Side-chain swaps in a nanobody against acetyl-CoA carboxylase from Pediococcus argentinicus

The surface covered by the starting nanobody was a stretch of β-strands and their adjoining loops, with a helix at one edge. It offered aromatic side chains mixed with acidic and basic ones. Every structure and binding effect described here was predicted by computation, and none was measured.

The target, an acetyl-CoA carboxylase sequence that may represent a single domain, was: MNDDISIIWGRVEQLFKHKYQTMYWIEVYNDRFDDTYNFFFYAKEKFGRQRSIPLHTVKDYHLEHLEGIIDELKKRTQLTIKFGGFDKLYWPKSQKLIQRKASEVE

The starting nanobody was: DVQLQASGGGSVQAGGSLRLSCVASQNILSNAPTGWYRQVPGSQRERVALIGFDEIEYAGSVEGRFTISRDNAKNSIYLQMNNLKPEDSAVYYCRAATFKEYWGQGTQVTVSS

Co-folded model of the target and the binder:
């Protein structure tokens, strides 16, 4: 059984094709209802549709574990990582607020 | 704007079957954990069945009796409920756990003994 970061990174490597005029990013959803963290890979072509591709569900529902995953991802990729469902939560080690960019889409 | 519409509820006698349907107004059900949850008045909603990224999960109380499925061409998920019991009576909600959580409006299932 692969650990969470190995699964997530392995799938990101396969999906990130560096296509011309294409934006890529990762989104992490805090599913407070099911007590999981859901990772999604997004690709948006400049004049095309946005695609959301499932990466992995992290069932170890502890923010410290998630922070470790995020830190490892940031060492391996410069892709933007967006967070949803983390309103008013702080990373336990860095003590920084976990916040989606200030956009009122929610 | 995405909307989920749940349907297929009704009244049945114990041992009967119902099939719930949930249709999305846009194609979101294939790309997120999606599933069925139920609630009786005065209780929290509980997960009944979930299509996750890698596996399908069921609550222990319904395993073997309920089957969740997805039809991506119709932007729909379904819950086939067999051998229904009175304790299955609840409002059933479909849910998509995307970056923005979406819930259907619910459909009532009533199982009489």
């Amino acid at each position: 059984m692969n650990d969470d970061i190995s699964i997530i990174w392995g799938r990101v490597e396969q999906l990130f094709k560096h296509k011309y005029q294409t934006m890529y990013w990762i989104e992490v959803y805090n599913d407070r209802f099911d007590d999981t963290y859901n990772f999604f890979f997004y690709a948006k072509e400049k004049f095309g549709r946005q695609r959301s591709i499932p990466l992995h569900t992290v069932k170890d529902y502890h923010l410290e574990h998630l922070e470790g995953i995020i830190d490892e991802l940031k060492k391996r990729t410069q892709l933007t990582i967006k967070f949803g469902g983390f309103d008013k939560l702080y990373w336990p080690k860095s003590q920084k607020l976990i916040q989606r960019k200030a956009s009122e889409v929610e | 704007d995405v909307q989920l519409q749940a349907s297929g509820g009704g009244s049945v006698q114990a041992g009967g079957s119902l099939r719930l349907s949930c249709v999305a107004s846009q194609n979101i059900l294939s790309n997120a954990p999606t599933g069925w949850y139920r609630q009786v008045p005065g209780s929290q909603r509980e997960r009944v069945a979930l299509i996750g990224f890698d596996e399908i999960e069921y609550a222990g109380s319904v395993e073997g009796r309920f089957t969740i499925s997805r039809d991506n061409a119709k932007n729909s998920i379904y819950l086939q409920m067999n051998n229904l019991k009175p304790e299955d009576s609840a409002v059933y909600y479909c849910r998509a756990a995307t970056f923005k959580e979406y819930w259907g409006q619910g459909t009532q299932v009533t199982v009489s003994s």

Numbering runs sequentially along each chain, without an antibody scheme. All swaps were in the binder, and each variant was built on and compared with the best design up to that point, called the template.

1. The first variant combined A32V, F53M, D54S and R95Y. Binder Ala32 and Phe53 had both lain against target Phe40, while binder Asp54 paired with target Arg11 and binder Arg95 with target Asp31 and Asp34. Under these swaps, predicted affinity fell sharply. No reliable pose emerged. Removing an aromatic ring and two charges together may have been too much, but no single swap could be blamed.

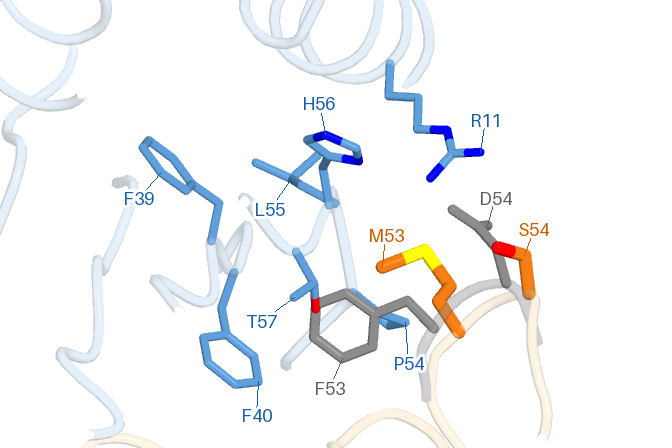
F53M and D54S laid onto the earlier pose near target Arg11, Phe40 and Pro54, with old side chains gray, new ones orange and target residues blue. The close-ups each come from a single predicted structure, whose polar contacts are dashed; the discussion ignores those that don't recur across predictions.

2. P33K and G52Y replaced a CDR1 proline that rested on target Phe40 and a CDR2 glycine with no steady contact. Predicted association was favored over the template, and this variant took its place. Lys33 formed salt bridges with target Asp31 and Asp34, and Tyr52 covered target Pro54 and Thr57. The pose shifted, moving binder Phe53 from target Phe40 toward Arg11 and Ile53. Either the new charge pairing or the added ring could have helped.

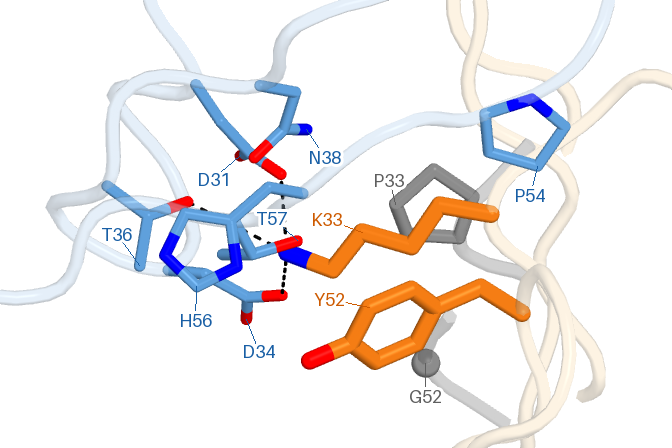
P33K and G52Y with target Asp31, Asp34, Pro54 and Thr57.

3. F53L altered the CDR2 ring that now contacted target Arg11, Ile53 and Pro54. This variant greatly underperformed the template in predicted binding. Leucine kept only Pro54, and binder Glu55 lost its salt bridge to target Arg11. A smaller, branched side chain probably could not span the helix and strand as the ring had.

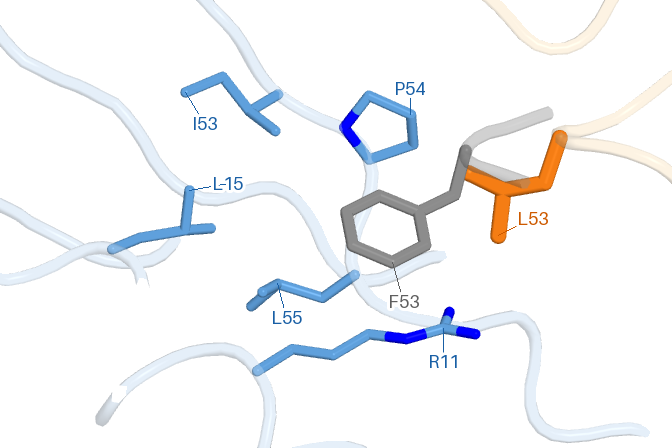
F53L with target Arg11, Ile53 and Pro54.

4. F99R exchanged a CDR3 phenylalanine that leaned on target Tyr29. In short, binding was predicted to improve, and the variant became the template. Arg99 kept that packing while adding a hydrogen bond to Tyr29 and a salt bridge to target Glu27. Its long stem and charged tip apparently suited an aromatic residue with an acidic neighbor.

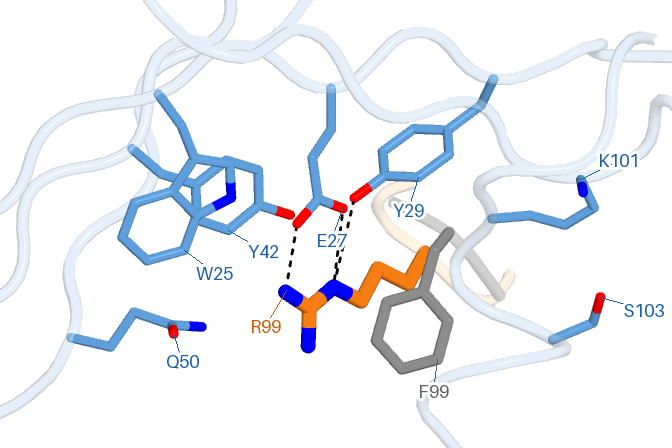
F99R with target Glu27 and Tyr29.

5. R99G removed the side chain that engaged target Glu27 and Tyr29. Under this swap, computed affinity moved downward. Glycine only grazed target Tyr29 and Tyr42, and binder Arg47 lost its salt bridge to target Asp34. The arginine's contacts had probably been useful, although glycine may also have loosened the loop.

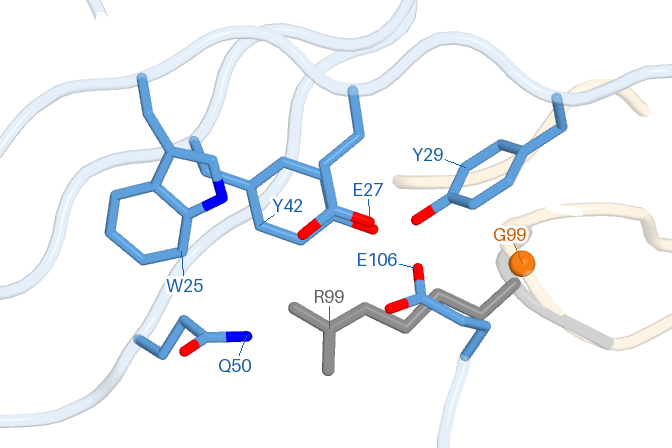
R99G with target Glu27, Tyr29 and Tyr42.

6. K33R and Y52R changed the lysine paired with target Asp31 and Asp34 and the tyrosine lying over target Pro54, His56 and Thr57. Modelled association was strongly disfavored relative to the template. Arg33 retained both salt bridges, and both arginines hydrogen-bonded to Thr57, but the His56 contact disappeared. The contacts did not explain so large a decline, though two bulky cations near one threonine may have repelled each other.

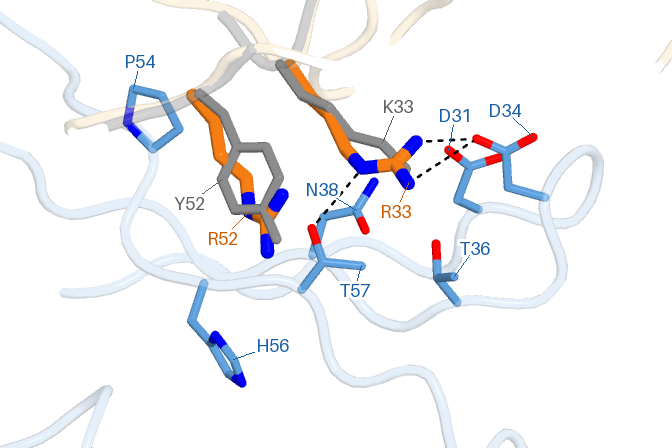
K33R and Y52R with target Asp31, Asp34, His56 and Thr57.

7. S30T, A32F, K33G and R99F came together. Binder Ser30 and Ala32 had only brushed target Pro54, whereas binder Lys33 and Arg99 held salt bridges to target Asp31, Asp34 and Glu27. The variant fell far short of the template in predicted binding and had no dependable pose. Losing both of these anchors was a plausible cause, although the swaps could not be separated.

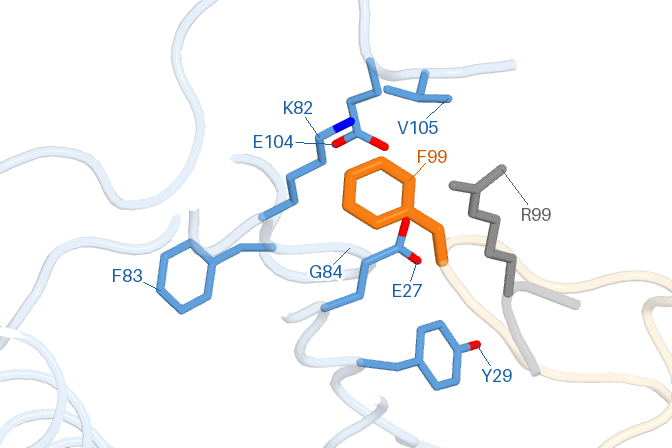
R99F with target Glu27, Tyr29 and Phe83.

8. The next variant carried S30N, N31S, Y52L and R99G. The old residues had respectively grazed target Pro54, bonded to Ser52, covered Pro54 through Thr57, and engaged Glu27 and Tyr29. Put briefly, weaker binding was expected. Binder Ser31 and Leu52 preserved their predecessors' contacts, while Gly99 again made almost none. R99G alone had caused a similar decline and could have accounted for this one.

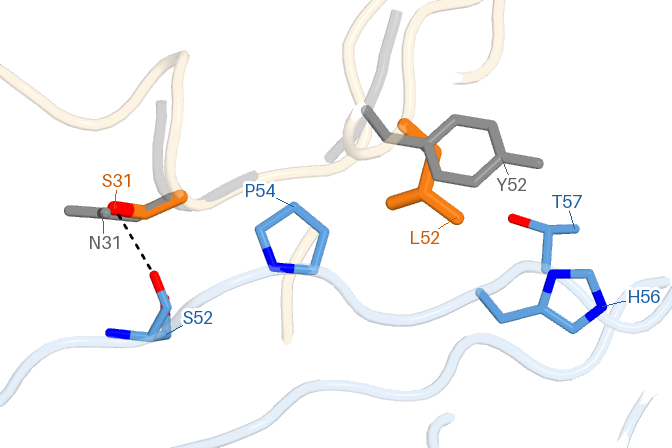
Y52L and N31S with target Ser52, Pro54, His56 and Thr57.

9. S30L, A32Y, R95A and T98M changed three residues in glancing contact with target Pro54, Phe40 or Tyr29, along with the arginine that bridged target Asp31 and Asp34 and lay against Phe33. Predicted affinity dropped steeply, and no pose could be assigned with confidence. Loss of binder Arg95 was a reasonable suspect, but crowding by three larger side chains was also possible.

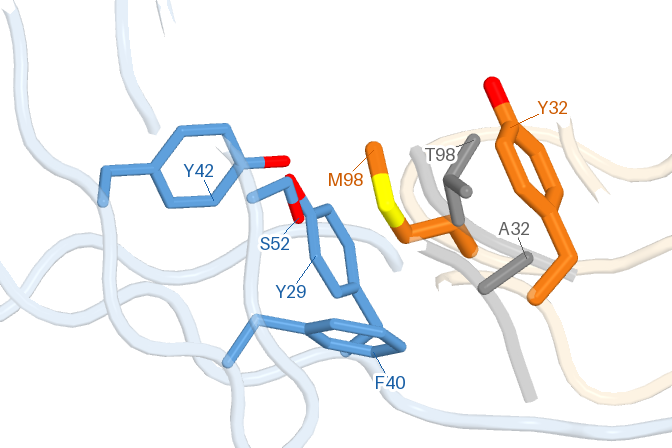
T98M and A32Y with target Tyr29, Phe40 and Ser52.

10. S30L, A32F and E55Q altered two CDR1 residues at the fringe of target Pro54 and a CDR2 glutamate paired with target Arg11. Computed association was favored over the template, which this variant replaced. Gln55 hydrogen-bonded to Arg11, and binder Tyr52 gained hydrogen bonds to the side chain and backbone of target Thr57. Leu30 and Phe32 still made little contact. Better seating of CDR2 may have helped, but no individual swap could be credited.

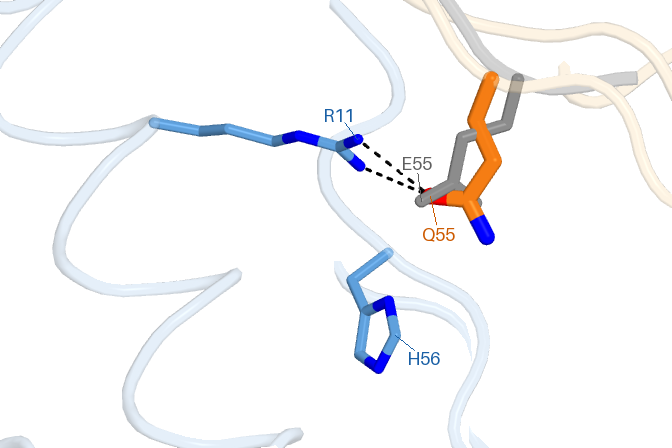
E55Q with target Arg11 and His56.

11. I28V shortened a CDR1 residue that had no steady contact with the target. The variant roughly matched the template in predicted binding and was not retained. Valine likewise stayed clear of the target, so the missing methyl group presumably mattered little.

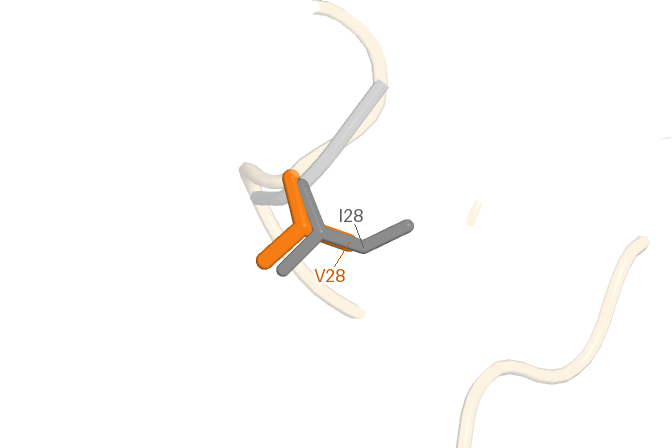
I28V, with no target residue close enough to be drawn.

12. F53D put an acid in place of the ring resting on target Arg11, Leu15 and Ile53. The prediction, in brief, was much worse binding. Asp53 contacted target His56 and the Thr57 backbone instead, and binder Tyr52 lost its hydrogen bonds to Thr57. Despite the nearby arginine, this site seemed to need broad nonpolar contact more than a complementary charge.

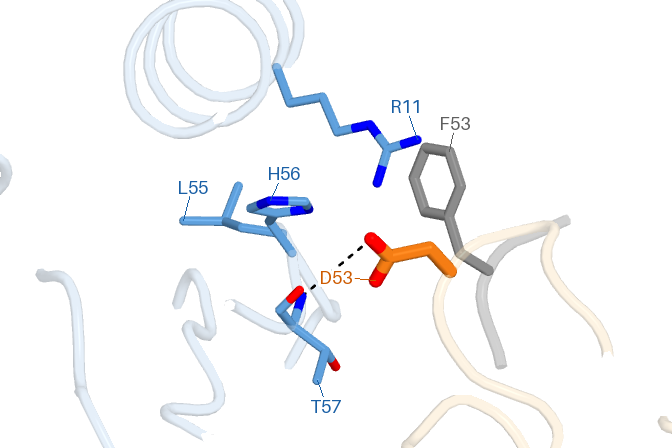
F53D with target Arg11, His56 and Thr57, the old binder laid onto the new pose.

13. N27W, I28V, K33I and I56T were introduced together. Of the old residues, only Lys33 had steady contacts, bridging target Asp31 and Asp34 and hydrogen-bonding to Thr36 and Asn38. Under these swaps, predicted affinity rose, and all four passed into the template. Ile33 packed against target Asn38, Phe40, Pro54 and Thr57, while the other three remained out of contact. Filling this partly nonpolar patch may have outweighed the lost salt bridges, although K33I was not tested alone.

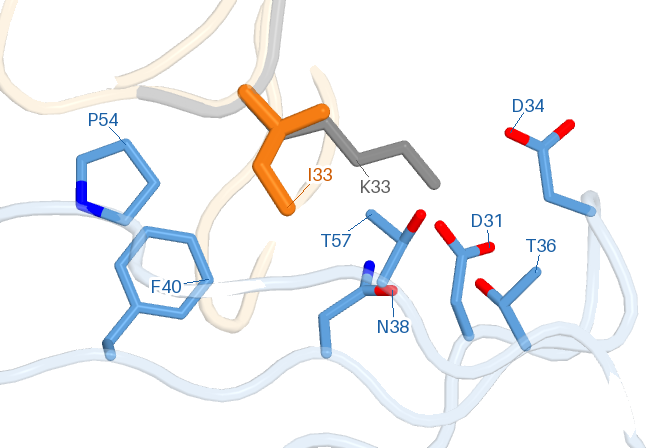
K33I with target Asp31, Asp34, Asn38, Phe40, Pro54 and Thr57.

14. I33K and R99F restored two earlier residues. Binder Ile33 had occupied the patch around target Phe40, and binder Arg99 had lain on target Tyr29, now close to target Lys101 and without its Glu27 salt bridge. Predicted association was heavily disfavored, with no trustworthy pose. Lys33 and Phe99 had coexisted in variant 2, so their effect probably depended on the swaps accumulated since.

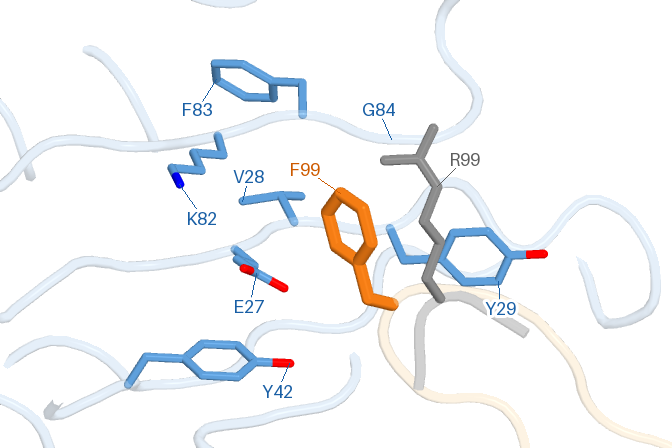
R99F with target Glu27, Tyr29 and Tyr42.

15. E57T and R95S removed a glutamate paired with target Lys59 and the arginine paired with target Asp31 and Asp34. The variant was computed to bind far less well than the template, and its placement was uncertain. This was consistent with an anchoring role for binder Arg95, though the loss of Glu57 could also have contributed.

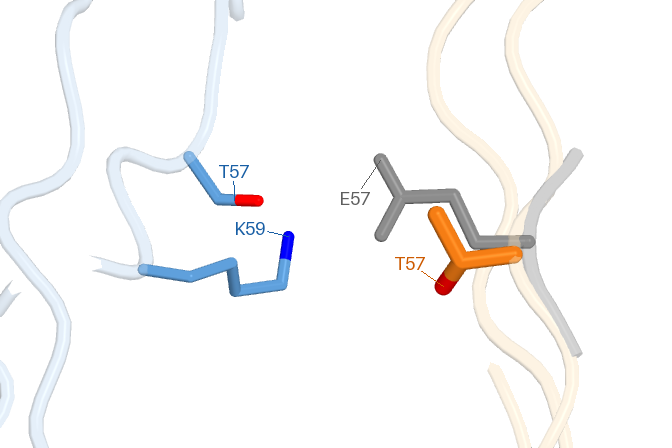
E57T laid onto the earlier pose, with target Thr57 and Lys59.

16. F32W and F53I changed one ring that skimmed target Phe40 and Pro54 and another that packed against target Arg11, Gln14, Leu15 and Ile53. In short, much weaker binding was expected. Trp32 only grazed Pro54, Ile53 of the binder kept just Arg11, and binder Gln55 lost its hydrogen bond to that arginine. As with leucine, a branched side chain seemed a poor substitute at position 53, though the tryptophan might have shared responsibility.

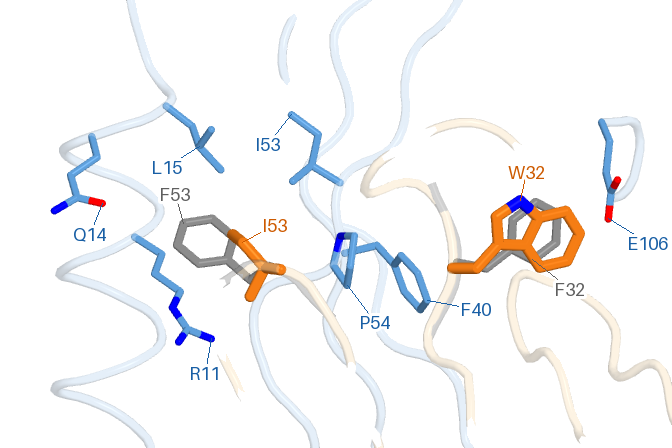
F53I and F32W with target Arg11, Gln14, Leu15, Phe40 and Pro54.

17. T98I and R99L replaced the CDR3 residues lying on target Phe40 and Tyr29, respectively. Modelled affinity moved far downward, and no convincing pose was found. Aromatic partners apparently did not ensure that more hydrophobic side chains would fit, but the two effects could not be distinguished.

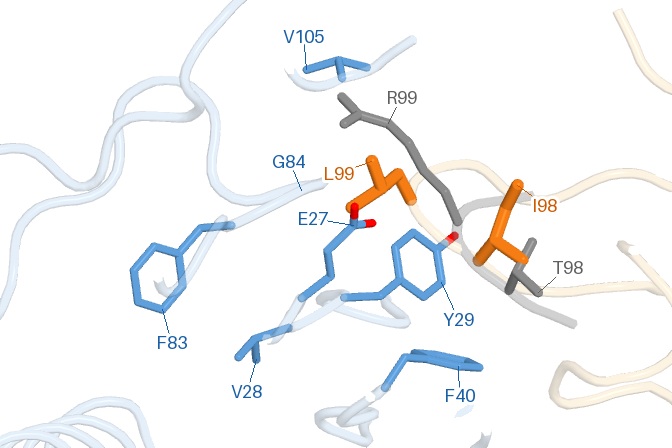
R99L and T98I with target Glu27, Tyr29 and Phe40.

18. F32W alone enlarged the ring at the edge of target Phe40 and Pro54. Predicted association was disfavored relative to the template. Tryptophan made only glancing contact with these residues and target Ser52, so it may have added bulk without useful packing. The decline was smaller than in variant 16, suggesting that F53I had imposed a further cost there.

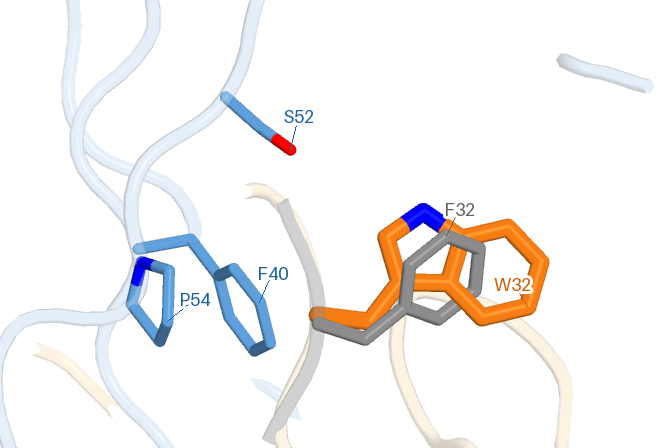
F32W with target Phe40, Ser52 and Pro54.

19. D54Q neutralized the CDR2 aspartate paired with target Arg11. The variant was about level with the template in predicted binding and was not carried forward. Gln54 had no steady contact, implying that the salt bridge had contributed little, perhaps because binder Phe53 and Gln55 already engaged that arginine.

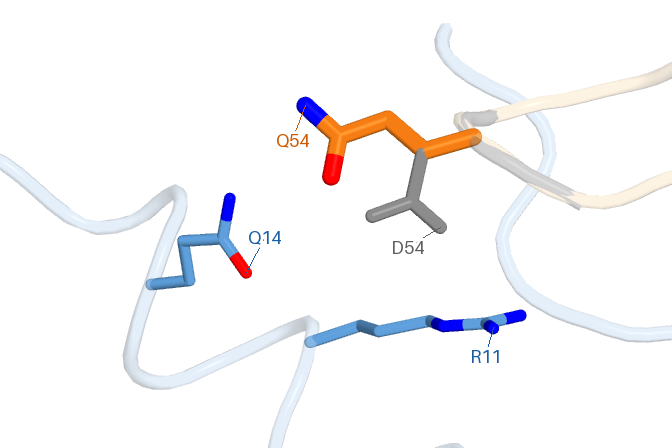
D54Q with target Arg11 and Gln14.

The best design overall was variant 13, which carried N27W, I28V, S30L, A32F, P33I, G52Y, E55Q, I56T and F99R. It had a confidently modelled interface and was predicted to bind far better than the starting nanobody.

Its sequence was: DVQLQASGGGSVQAGGSLRLSCVASQWVLLNFITGWYRQVPGSQRERVALIYFDQTEYAGSVEGRFTISRDNAKNSIYLQMNNLKPEDSAVYYCRAATRKEYWGQGTQVTVSS

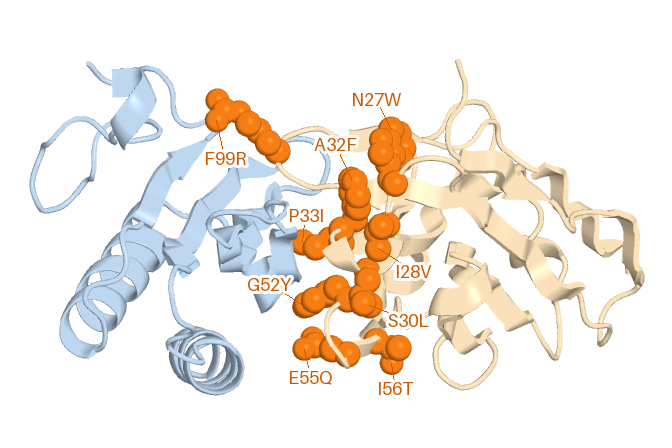
The final complex, with the target pale blue, the binder pale orange and the side chains that differ from the start as orange spheres.

Taken together, the predictions favored nonpolar packing across the target's strands and helix edge, supported by a few charged contacts. The clearest preferences were for binder Phe53 against target Arg11, Gln14, Leu15 and Ile53, and for binder Arg99 on target Tyr29, where it outperformed both phenylalanine and glycine. Binder Ile33 on the patch around target Phe40 and binder Tyr52 along target Pro54 through Thr57 were also favored, although each arrived with other swaps.

The target loop bearing Phe33 and Asp34 was held by binder Arg95, which also paired with target Asp31, and by the framework residues Tyr37, Arg45, Arg47 and Trp103, which were never varied. Every variant lacking Arg95 lost a reliable pose, though always with other changes present. Acidic partners for target Arg11 appeared optional, since glutamine was tolerated at either binder position 54 or 55. The predictions argued against smaller or acidic residues at binder position 53, glycine at 99, tryptophan at 32, arginines together at 33 and 52, and isoleucine at 98 combined with leucine at 99.